Substitutions in a minibinder against a bacterial DUF4926 protein

The target is a bacterial DUF4926 domain-containing protein.

Target sequence: MTEAFHLHDPVALLTDMPARHFVSDQPLLLRRGQLGTIVMIYDDLNYEVEFADTQGRTYAMLPVAADNLMRLRDAPEEVAA

Starting binder sequence: SISREEMLRALRSLAEKAAREDPASREVLEILIAGVAAALRGDIDEGKRLLKEAQDHVARHGAIDEVERFLHILKRALRQ

Predicted complex (target, then binder):
Amino acid sequence: MTEAFHLHDPVALLTDMPARHFVSDQPLLLRRGQLGTIVMIYDDLNYEVEFADTQGRTYAMLPVAADNLMRLRDAPEEVAA
Amino acid sequence: SISREEMLRALRSLAEKAAREDPASREVLEILIAGVAAALRGDIDEGKRLLKEAQDHVARHGAIDEVERFLHILKRALRQ
């Protein structure tokens, strides 16, 4: 069962993707490992992902397939006994 | 690939949440959703008119982040 992403989930891009800069519209290459945030859910397979720099400025935002995303986690999950 | 119905449903859902938290944005979010709907059905002239209307609203009143995101989505839809 594929685990769904939720609004505001931190994610990493699992493949390189062409994009366009959010402000200037110049071509960009997003790289495998680029960090983003889920900002809209289209369905269980398709999400709008926002990529921002360390100052919080958005430089790309585009649809990304769930297979190209990994949820970032900073705490373990407990398992019921 | 994202269907027209899925995109509009997602936009309406997110706009309602944003408008509950920032009621002043409701009008411009509704304009932007109408613009995306027009673009998705191929009415590019109407989509561009609604984009300009939304941009004029933002110039007078500013925009929360959610409105900026909707502007971007509409501009992308109008690029075909």

All structures and outcomes here come from comparing computer predictions, and none is measured.

1. What do I2S, H72N and R76W do together? Binder I2 rests on target Y42, N46 and P63. Binder H72 and R76 both hydrogen-bond to the target's M61 backbone, the first also touching F22 and M61, the second E48 and P63. Computed binding goes down sharply, so the starting design remains the running best. No reliable bound arrangement emerges, and the loss cannot be assigned to any one substitution.

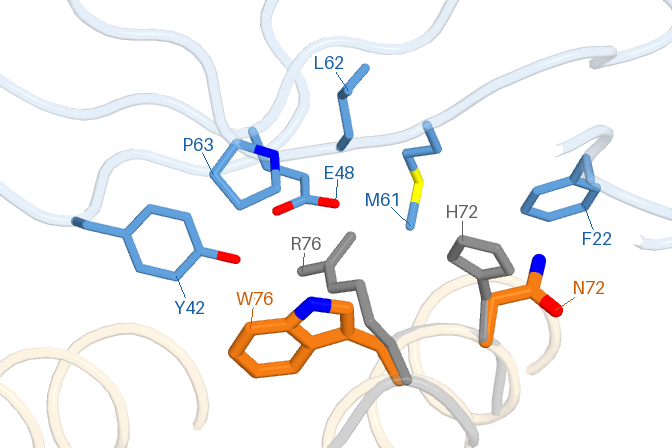
R76W and H72N overlaid on the earlier pose, with old side chains gray, new ones orange, and target residues including F22, E48 and M61 blue. Each close-up shows one of several predicted models, with close polar atoms joined by dashes; a bond that most other predictions lack is treated as absent in the text.

2. Binder L14, in helix 1, lies against target M40. How does L14R fare? The variant is predicted to bind far worse than the running best, and its placement is uncertain. A charged side chain probably suits the nonpolar methionine poorly, since burying a charge without a partner is costly.

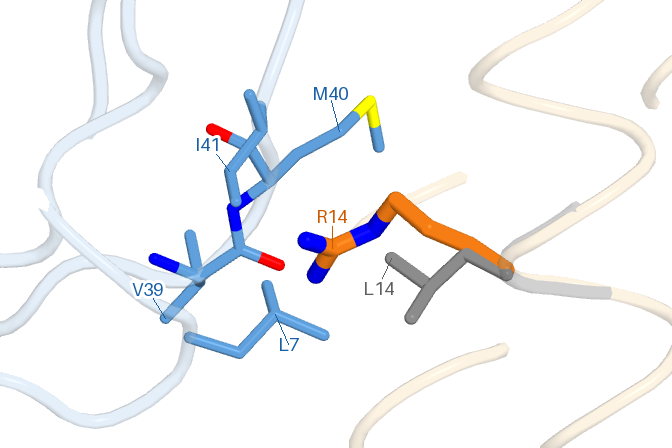
L14R overlaid on the earlier pose, near target L7, V39, M40 and I41.

3. In helix 4, binder R76 forms a salt bridge with target E48, hydrogen-bonds to the M61 backbone and leans on P63. What follows from R76A alone? Predicted affinity falls steeply, leaving no dependable model of the complex. Alanine has neither the reach nor the charge of arginine, which suggests that these interactions anchor the binder.

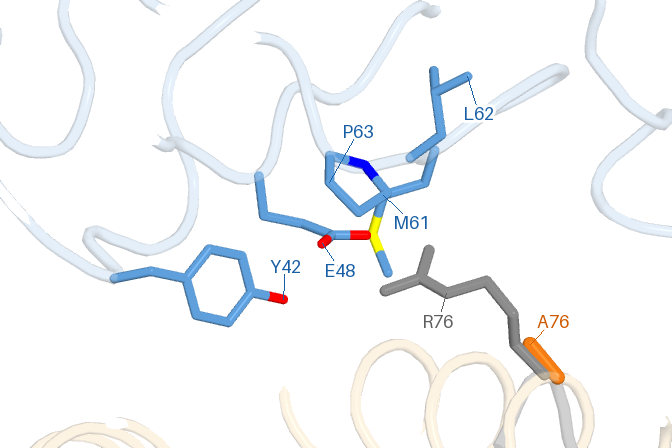
R76A overlaid on the earlier pose, near target E48, M61 and P63.

4. Binder R69 forms a salt bridge with target E50 and touches V39 and M61. What is the effect of R69K? The modelled interface deteriorates. Lysine keeps the salt bridge and the M61 contact but no longer meets V39. Positive charge seems to be only part of the job, with arginine's longer, broader side chain also covering nonpolar surface.

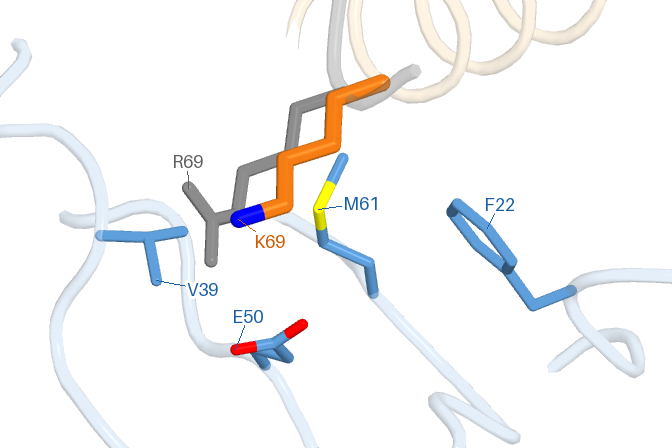
R69K with target F22, V39, E50 and M61.

5. What happens with I2F, R76D and R79K? Binder I2 sits on target Y42, N46 and P63, while binder R76 pairs with target E48 and binder R79 with target D25. Computed binding goes down. The binder adopts a different pose, in which none of the new residues holds a consistent contact. Repulsion between aspartate and target E48 may contribute, though the substitutions are not tested separately.

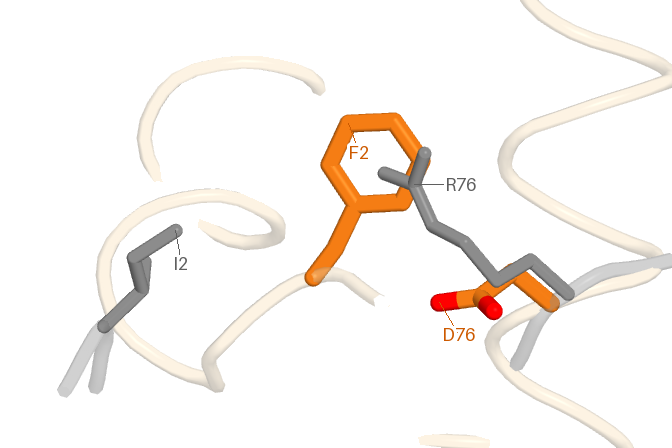
R76D and I2F, with the old binder overlaid on the new pose.

6. Binder E6, in helix 1, lies against target D43. What does E6A do? Predicted affinity rises greatly, and this variant becomes the running best. Alanine only grazes target Y42 and D43, so the gain is unlikely to come from added packing. More probably, it comes from relieving the repulsion between neighbouring negative charges.

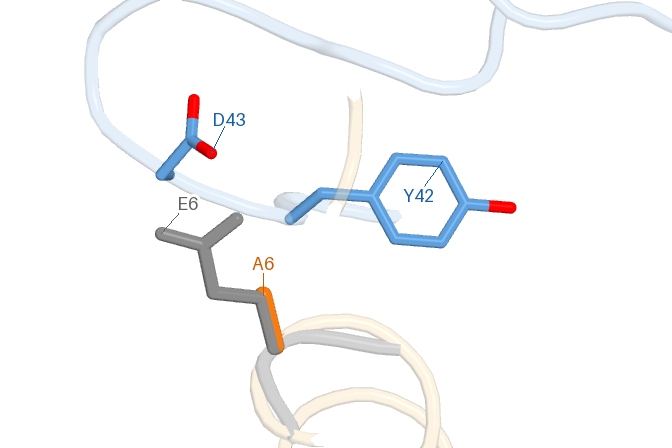
E6A with target Y42 and D43.

7. How does the running best respond to R9Y, L11R and H72L? Binder R9 skims target Y42, binder L11 meets target M40, and binder H72 touches target F22 and M61, hydrogen-bonding to the latter's backbone. The variant is predicted to bind far worse and has no convincing docked position. A charge beside M40 and a leucine side chain unable to hydrogen-bond are both plausible causes, but neither is isolated.

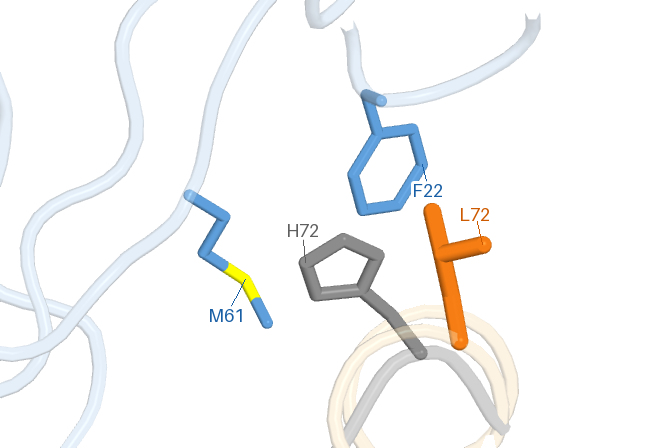
H72L overlaid on the earlier pose, near target F22 and M61.

8. What comes of combining A6N, L14M and H72W? Binder A6 grazes target Y42 and D43, binder L14 now meets target L7 and M40, and binder H72 rests on target F22 and M61. The modelled interface improves, and all three substitutions join the running best. N6 and M14 keep their predecessors' contacts, while W72 retains the hydrogen bond to the M61 backbone and extends to target R20 and H21. Elsewhere, binder R9 gains a hydrogen bond to the target's Y42 backbone, binder R79 settles against target R20, and binder I73 leaves target M40. Broader packing may help, but no single substitution can take the credit.

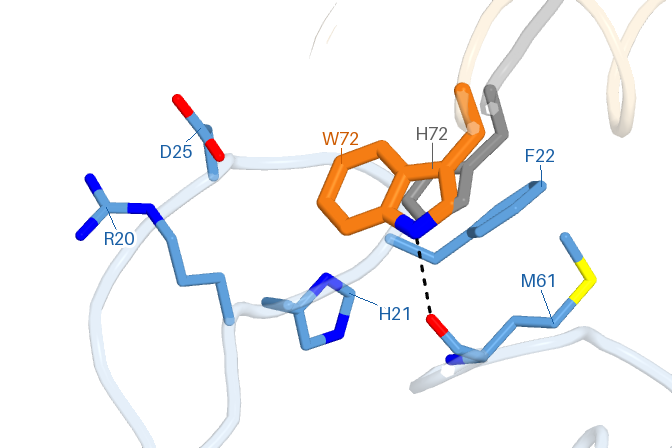
H72W with target R20, H21, F22, D25 and M61.

9. Binder W72 spans target R20, H21, F22 and M61. What does W72P do? Computed binding goes down by a wide margin. Proline retains only the F22 contact, and the hydrogen bond to the M61 backbone disappears. Since proline also lacks the backbone NH that a helix relies on, it may distort helix 4 as well.

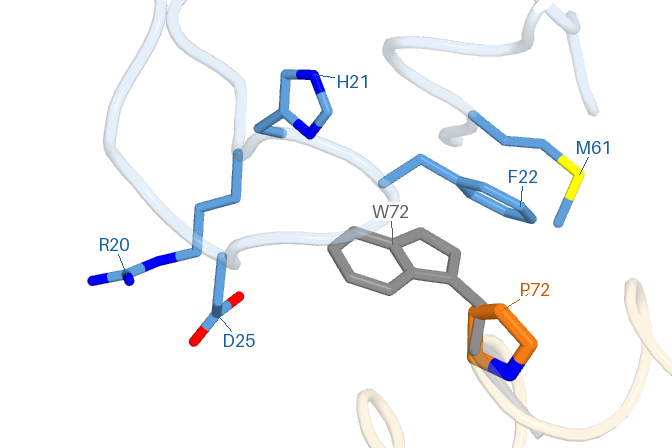
W72P with target R20, H21, F22, D25 and M61.

10. And how does W72H, replacing the same tryptophan, compare with the running best? Predicted affinity is about unchanged, and W72 stays. Histidine gives up target R20 and H21 but keeps F22, M61 and the backbone hydrogen bond, while binder N6 gains a hydrogen bond to target D43. Tryptophan's extra reach apparently adds little, so the gain in variant 8 may owe more to A6N, L14M or both.

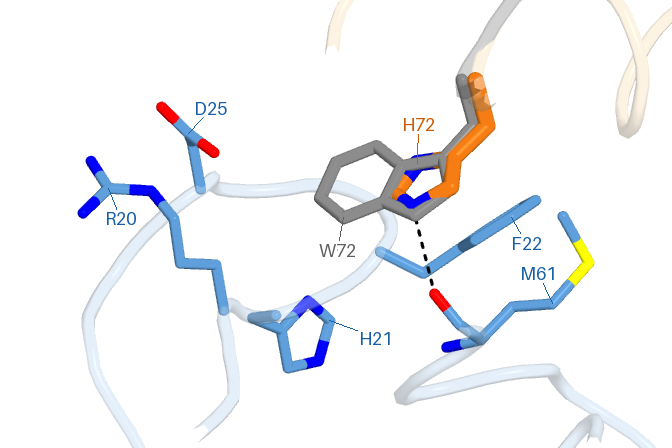
W72H with target R20, H21, F22, D25 and M61.

11. What is the result of S1A, M7L and A10I? Binder S1 brushes target N46, binder M7 lies on target Y42, and binder A10 sits against target M40 and Y42. The modelled interface deteriorates badly. A1 brushes target D43 and N46, positions 7 and 10 keep their partners, and binder N6 gains a hydrogen bond to the Y42 backbone. However, binder R9 loses its bond to that backbone, and binder L11 and M14 part from target M40 and L7, respectively. The bulkier isoleucine may wedge helix 1 away, although the other substitutions could contribute.

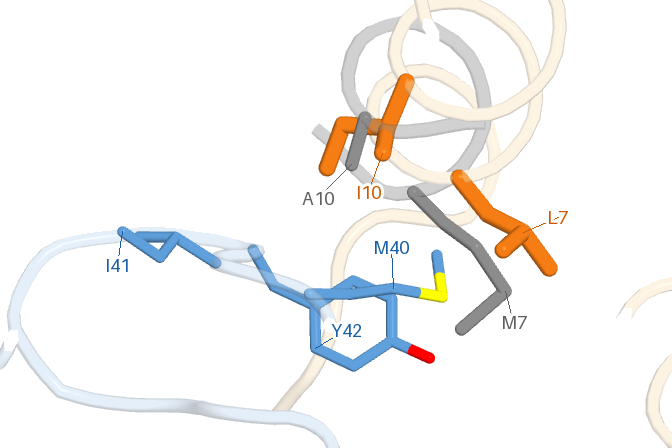
A10I and M7L with target M40, I41 and Y42.

12. From a loop, binder I2 reaches target Y42, N46 and P63. What does I2V change? The variant is predicted to bind much worse. Valine makes no lasting contact with the target, binder R9 loses its hydrogen bond to the Y42 backbone, and binder W72 loses target H21. Although just one carbon smaller, valine seems too short for this patch, and the effect appears to spread across the interface.

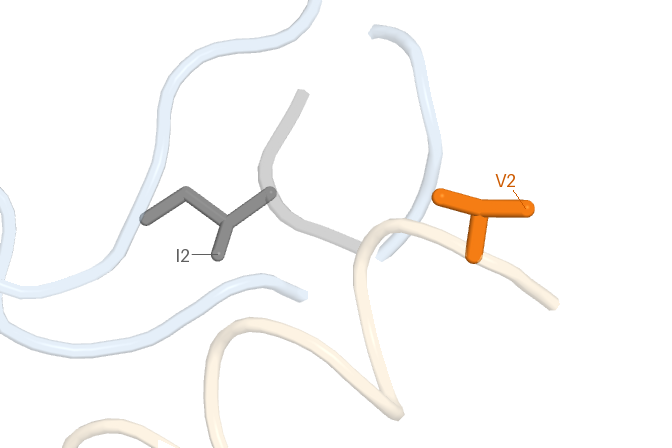
I2V, with the old binder overlaid on the new pose.

13. How do I2V, A10V and R76N fare together? Binder I2 and A10 both touch target Y42, with A10 also against target M40, and binder R76 engages target E48, M61 and P63. Predicted affinity falls far below that of the running best, and the binder cannot be placed reliably. This agrees with the separate losses from I2V and R76A, but reveals nothing about A10V alone.

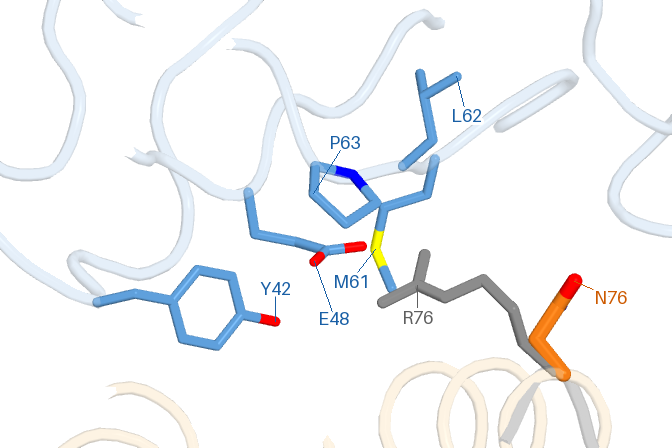
R76N overlaid on the earlier pose, near target E48, M61 and P63.

14. What do E66N, E68S and R69M do in helix 4? Binder E66 and E68 lightly brush target M40 and F22, respectively, while binder R69 pairs with target E50 and lies on M61. Computed binding goes down heavily, with no trustworthy pose to inspect. Methionine cannot form the salt bridge, which is a likely cause, but removing the glutamates may matter too.

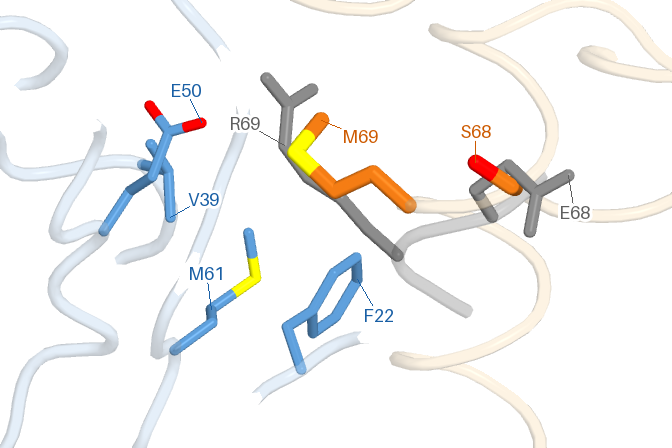
R69M and E68S with target F22, V39, E50 and M61.

15. Binder M7 rests against target Y42. What happens with M7E? The variant is predicted to bind far worse, and its position on the target is unresolved. Glutamate probably makes a poor replacement for a nonpolar side chain against the tyrosine, and nearby target E48 may repel it.

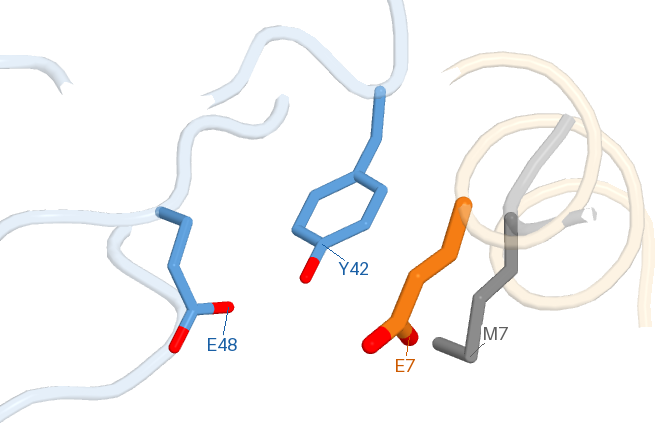
M7E overlaid on the earlier pose, near target Y42 and E48.

16. Binder R76 contacts target E48, P63 and the M61 backbone. What is the effect of R76L? Predicted affinity falls drastically, and no credible complex is modelled. Leucine offers more nonpolar bulk than alanine but likewise cannot supply the salt bridge or the side-chain hydrogen bond. Arginine's long reach and charged tip therefore appear to be what this site requires.

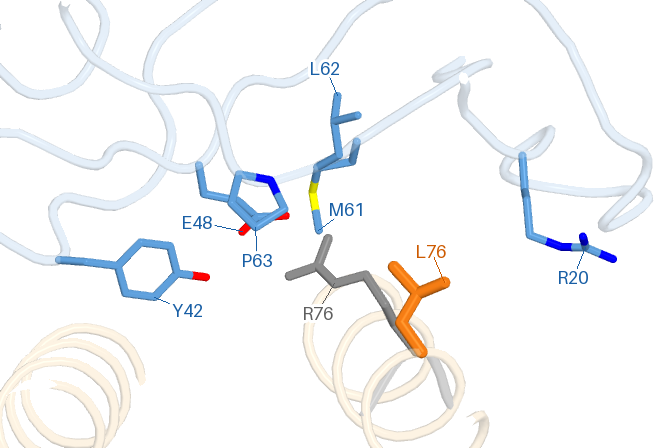
R76L overlaid on the earlier pose, near target E48, M61 and P63.

The overall best is variant 8, which differs from the start by E6N, L14M and H72W. It is predicted to bind far better than the starting design, and its interface is modelled with confidence.

Final binder sequence: SISRENMLRALRSMAEKAAREDPASREVLEILIAGVAAALRGDIDEGKRLLKEAQDHVARHGAIDEVERFLWILKRALRQ

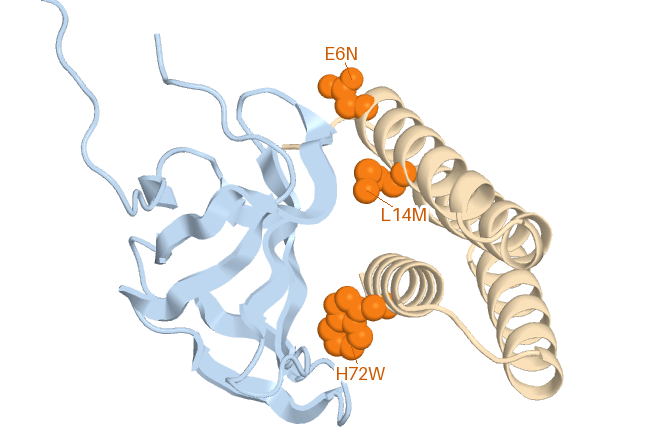
The whole final complex, with the target pale blue, the binder pale orange and the side chains that differ from the start as orange spheres.

Against this target, the predictions favor closely fitted nonpolar side chains around target M40 and Y42. On the binder, that means isoleucine at position 2, methionine at 7, probably a small residue such as alanine at 10, leucine at 11, and methionine or leucine at 14. Position 6, beside target D43, does better with a neutral residue such as alanine or asparagine.

In helix 4, the predictions favor arginines at 69 and 76, which pair with target E50 and E48 while also touching nonpolar surface. Binder position 72 suits a ring that can lie against target F22 and hydrogen-bond to the M61 backbone, with histidine and tryptophan serving about equally. Binder R9, I73 and R79 add contacts whose individual worth is untested.

The predictions argue against negative charge at binder positions 6 and 7, positive charge facing target M40, a shorter side chain at 2, proline at 72, and giving up the arginine at either 69 or 76.